# Shaping a helical minibinder for a YbhB/YbcL family protein

An aspartate, set in a strand among histidines and a tyrosine, marks this site on the YbhB/YbcL family Raf kinase inhibitor-like protein from Thermoplasmatales. The surrounding loops are rich in proline, glycine and acidic residues.

Target sequence: MELRVIGISEGRRIPDKFTCSGKNHSPKIEIHDRNEEGYYFIVMNDPDAPSGLFTHWILYNVPAGIITLEENMGNKEITDEGYYQGINDFGELGYGGPCPPRGDGDHRYFIKVYRTKGAVSRKKIDAENSYAILDKMTPEAEFYAIYSRE

Starting binder, 74 residues: MREPTSEEKVRRYRRRLIRRARRQRLSARGARRLSRSFAYVISYFAGRDEEIRREPKPWLREIERLLREILRER

The binder's helix 2 lies across the site, with further contacts from helix 1. Each design mutates the working design, meaning the best one so far. Every structure, gain, loss and tie described here is computed rather than measured.

## 1. What do R16Y and V41T do?

Together they are predicted to bind far worse. R16 in helix 1 forms a salt bridge with target D89, and V41 in helix 2 rests against target F54. The mutant cannot be placed reliably. Losing the charge or bringing a hydroxyl to a nonpolar contact could be responsible.

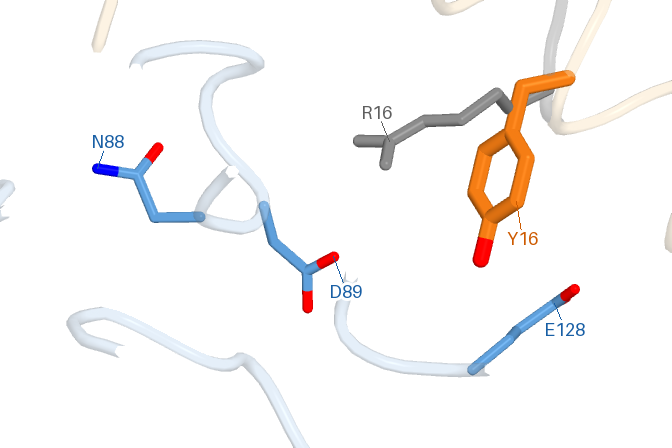
R16Y is laid onto the earlier pose near target N88, D89 and E128, with the old side chain gray, the new one orange and target residues blue. These views use one predicted model apiece and draw its polar contacts as dashes; the description keeps to bonds found in a majority of the models.

## 2. How do R23N, Y40N, S43V and R48N fare?

This design is a poorer predicted binder, with an uncertain pose. R23 in helix 1 has no lasting target contact. In helix 2, however, Y40 hydrogen-bonds to target D46, H56 and Y109, S43 bonds to target R149, and R48 pairs with target E92. Disturbing any of these might matter.

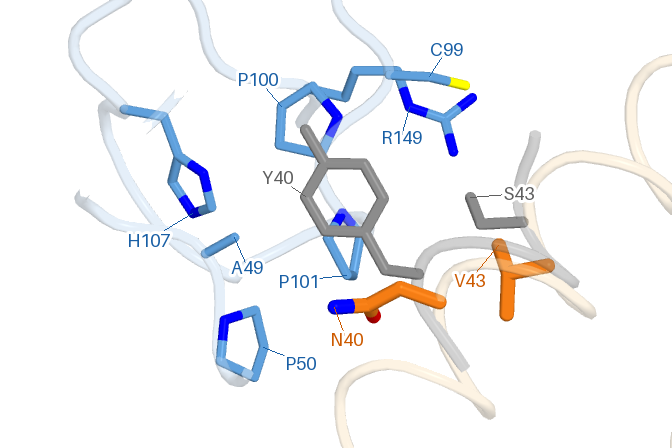
Y40N and S43V are overlaid on the earlier pose near target P50, P101 and R149.

## 3. What follows from R16K and W59L?

Predicted binding stays about the same, and neither is kept. Lysine, also positive, preserves the salt bridge to target D89. Position 59 in helix 3 has no stable target contact with either side chain.

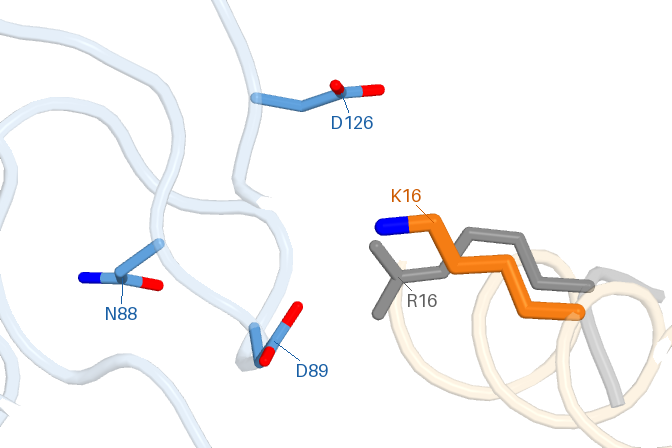
R16K appears beside target N88, D89 and D126.

## 4. What does L66E do?

L66E is favored by the calculation and enters the working design. Neither residue at this helix 3 position holds onto the target, although binder R36 gains a salt bridge to target D104. The benefit may be indirect, but the contacts do not show how it arises.

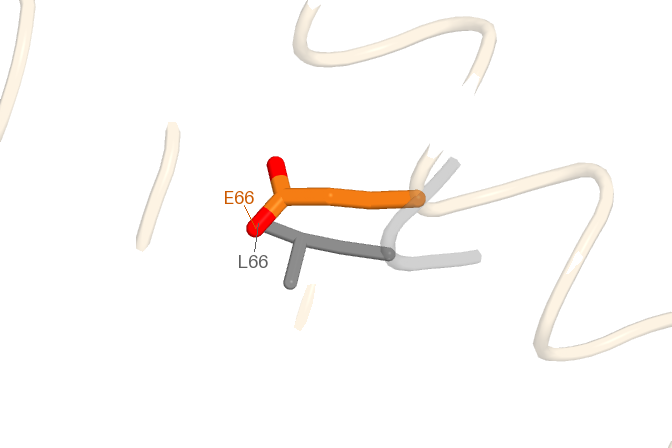
L66E is shown with no target residue close enough to draw.

## 5. How does R36F fare?

R36F is expected to give a weaker binder. In helix 2, R36 lies against target P50 and pairs with target D104. Phenylalanine keeps the proline contact but cannot form the salt bridge, suggesting that the charge matters.

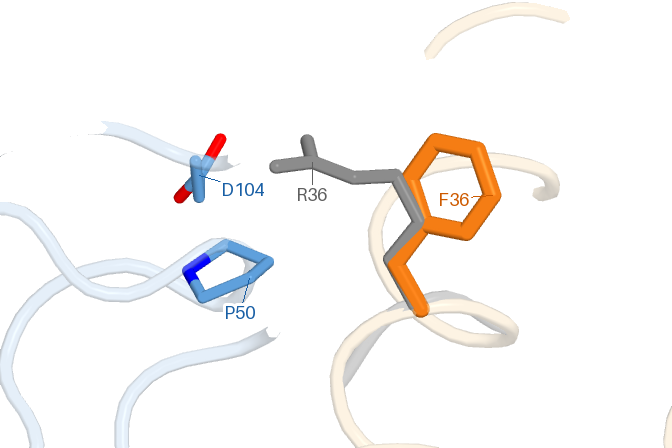
R36F appears with target P50 and D104.

## 6. What happens with R20D, Y40G, Y44L and R48A?

The calculation strongly disfavors them and finds no dependable pose. Beforehand, R20 in helix 1 bonds to the backbone of target S51, while Y44 in helix 2 hydrogen-bonds to target N24 and E92. Those donors disappear along with the binder's Y40 ring and R48 charge, so no single loss can be blamed.

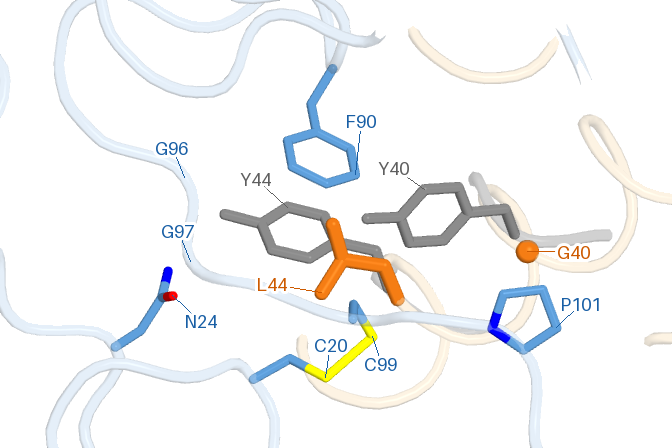
Y44L and Y40G are overlaid on the earlier pose near target N24, F90, C99 and P101.

## 7. What is the effect of G47A?

G47A is predicted to bind better and is carried forward. Glycine makes no lasting contact, whereas alanine's methyl group meets target C20, which binder Y44 no longer touches. Alanine also suits helices better than glycine and may steady helix 2.

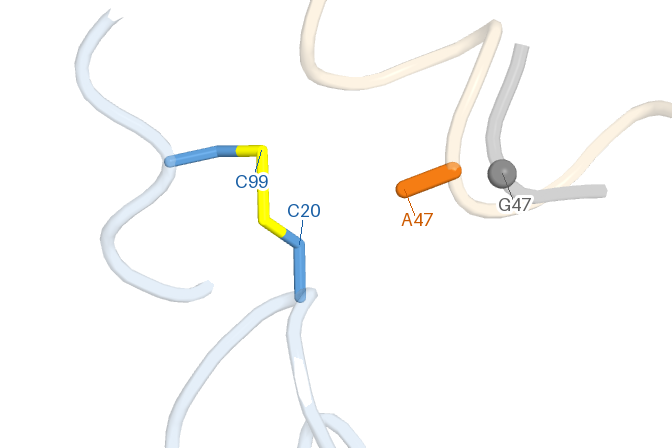
G47A appears beside target C20 and C99.

## 8. What does Y40R do?

Y40R makes a far poorer predicted binder. Tyrosine hydrogen-bonds to target D46, H56 and Y109, its ring enclosed by residues including target P50, F54, F90 and H107. Arginine forms a salt bridge with target D46 but keeps packing only with target F54 and P101, and binder A47 loses its contact. Complementary charge apparently cannot replace the fit of the ring and its hydroxyl.

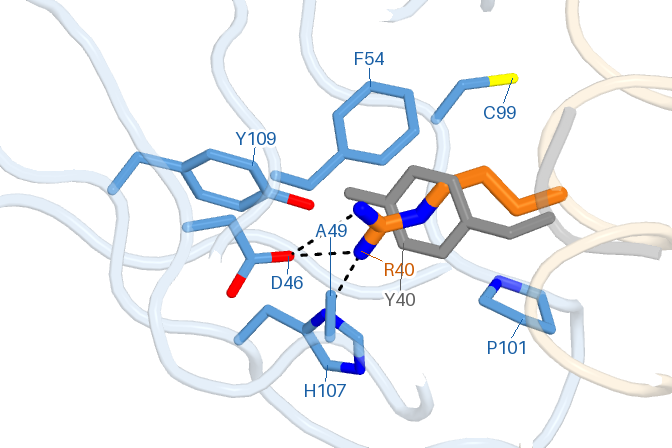
Y40R is shown among target D46, F54, P101 and Y109.

## 9. How does R36M fare?

R36M is predicted to bind worse. Methionine touches target P50 and D104, as arginine does, but is uncharged. As with phenylalanine, the missing salt bridge is the likely cost.

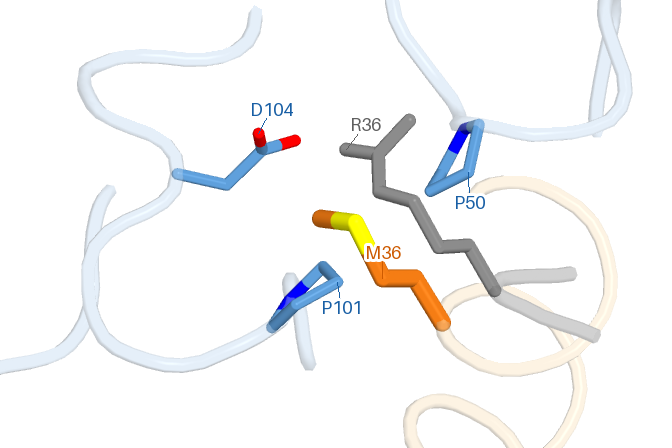
R36M appears with target P50, P101 and D104.

## 10. What follows from R16K and P56E?

The pair gives a better predicted binder, and both join the working design. This time K16 loses the bridge to target D89, while position 56 in helix 3 has no steady contact before or after. Binder Y13, S37 and Y40 each lose a packing contact too, so the interface does not explain the gain.

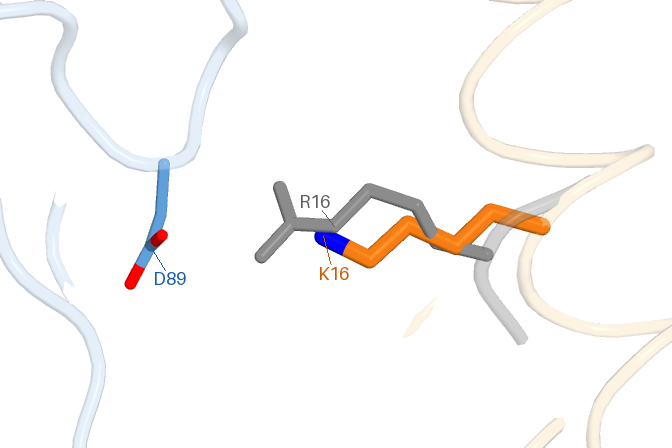
R16K is shown with target D89.

## 11. What is the effect of R48K?

R48K leaves predicted binding essentially unchanged, so the working design keeps arginine. Both side chains pair with target E92, suggesting that either positive group serves here.

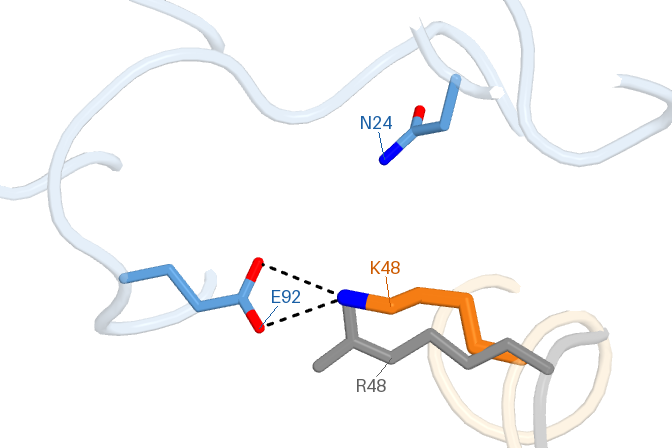
R48K appears beside target N24 and E92.

## 12. What does Y44W do?

Y44W is disfavored by the calculation. Tryptophan still lies against target F90, G96 and C99, but loses tyrosine's hydrogen bonds to target N24 and E92. Binder R48 also loses its salt bridge, although Y40 regains contact with target P101. The larger ring, lacking a hydroxyl, probably fits this polar edge less well.

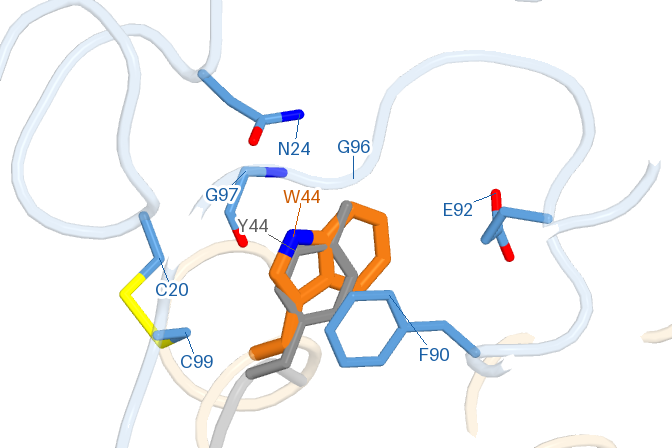
Y44W is shown among target N24, F90, E92 and C99.

## 13. What happens with K9R, V41P, Y44F and R48L?

This design is expected to be a much weaker binder, and its placement is uncertain. In the working design, K9 in helix 1, Y44 and R48 all make polar contacts with target E92, and the last two become nonpolar here. Proline may also distort helix 2 where V41 meets target F54 and F90. These effects cannot be separated.

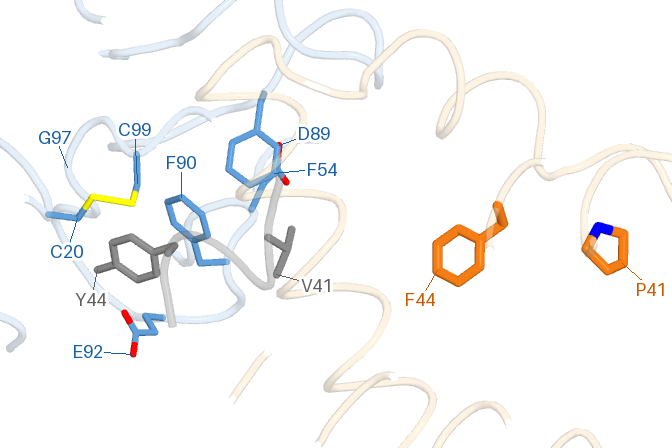
Y44F and V41P are overlaid on the earlier pose near target F54, F90 and E92.

## 14. How do R33S, A39G, Y44F and F45A fare?

These helix 2 mutations are predicted to bind far worse, with no trustworthy pose. Beforehand, R33 touches target P50, A39 grazes target P101, and F45 rests on target F90 and E92. Smaller side chains, a more flexible helix and the missing Y44 hydroxyl could all contribute.

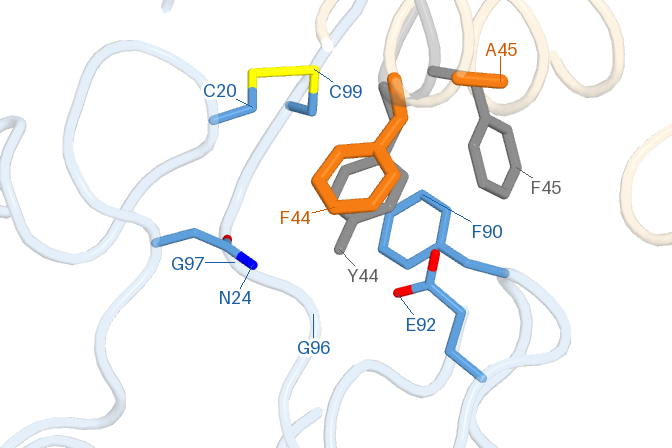
Y44F and F45A appear with target N24, F90 and E92.

## 15. What do K9L, I42L, E50P and I63H do?

The result is expected to be a stronger binder and becomes the working design. Position 9 trades its salt bridge with target E92 for packing against target G91, and binder Y13 again meets target F54. Position 42 in helix 2 and positions 50 and 63 in helix 3 have no lasting target contact either way. The new packing may help, but the credit belongs to the set.

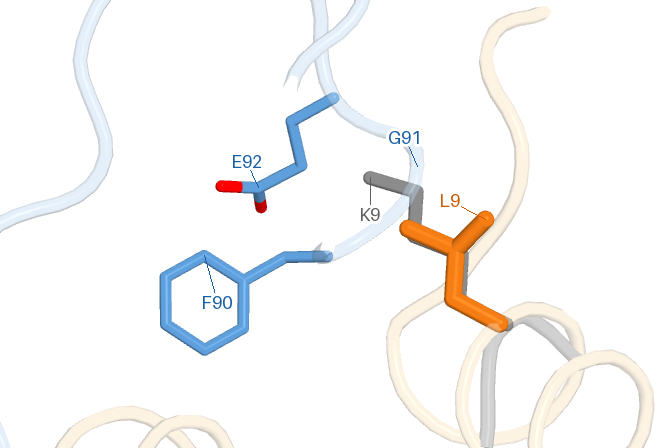
K9L is shown beside target F90, G91 and E92.

## 16. What follows from S37Q, V41L, S43I and Y44W?

The calculation heavily disfavors this combination and yields no reliable pose. All four enlarge side chains on helix 2. S37 only brushes target P50 and S51, but V41 already meets two target phenylalanines, and S43 hydrogen-bonds to target R149 and the backbone of target C99. Crowding and lost bonds may add to the penalty seen for Y44W alone.

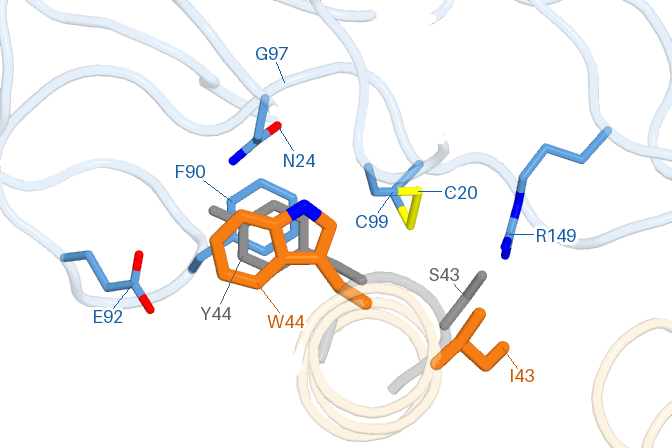
Y44W and S43I appear among target N24, E92, C99 and R149.

## What does this target want from a binder?

The best overall is design 15: MREPTSEELVRRYRRKLIRRARRQRLSARGARRLSRSFAYVLSYFAARDPEIRREEKPWLREHERELREILRER

It carries K9L, R16K, I42L, G47A, E50P, P56E, I63H and L66E. It is predicted to bind far better than the start, with a confidently modelled interface.

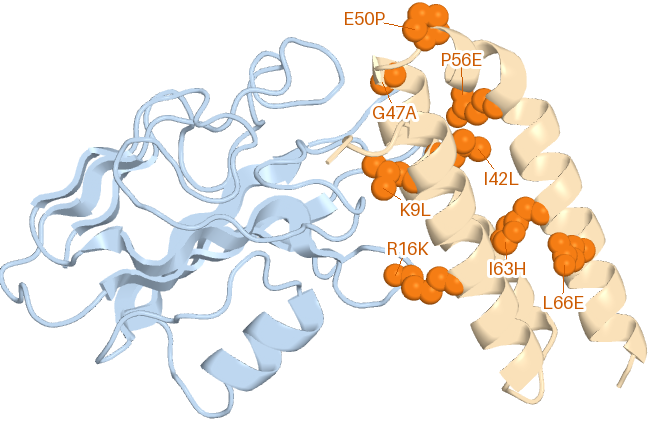
The final complex shows the target in pale blue and the binder in pale orange, with side chains that differ from the start as orange spheres.

The predictions favor a helix presenting two tyrosines. Y40 reaches target D46 and H56, while Y44 bonds to target N24 and E92, each combining ring packing with a hydroxyl. Beside them, nonpolar V41 and F45 cover the target's F54 and F90 patch, and small, polar S43 bonds to target R149, though these three are never mutated alone.

Around this core, the calculation prefers alanine to glycine at 47 and arginine to uncharged replacements at 36, facing target D104. Arginine or lysine suits 48, facing target E92. L9 and Y13 add packing from helix 1, and positions away from the interface can matter too.

The predictions argue against arginine at 40, tryptophan at 44 and nonpolar residues at 36. They also disfavor every design that replaces several of helix 2's contact residues at once.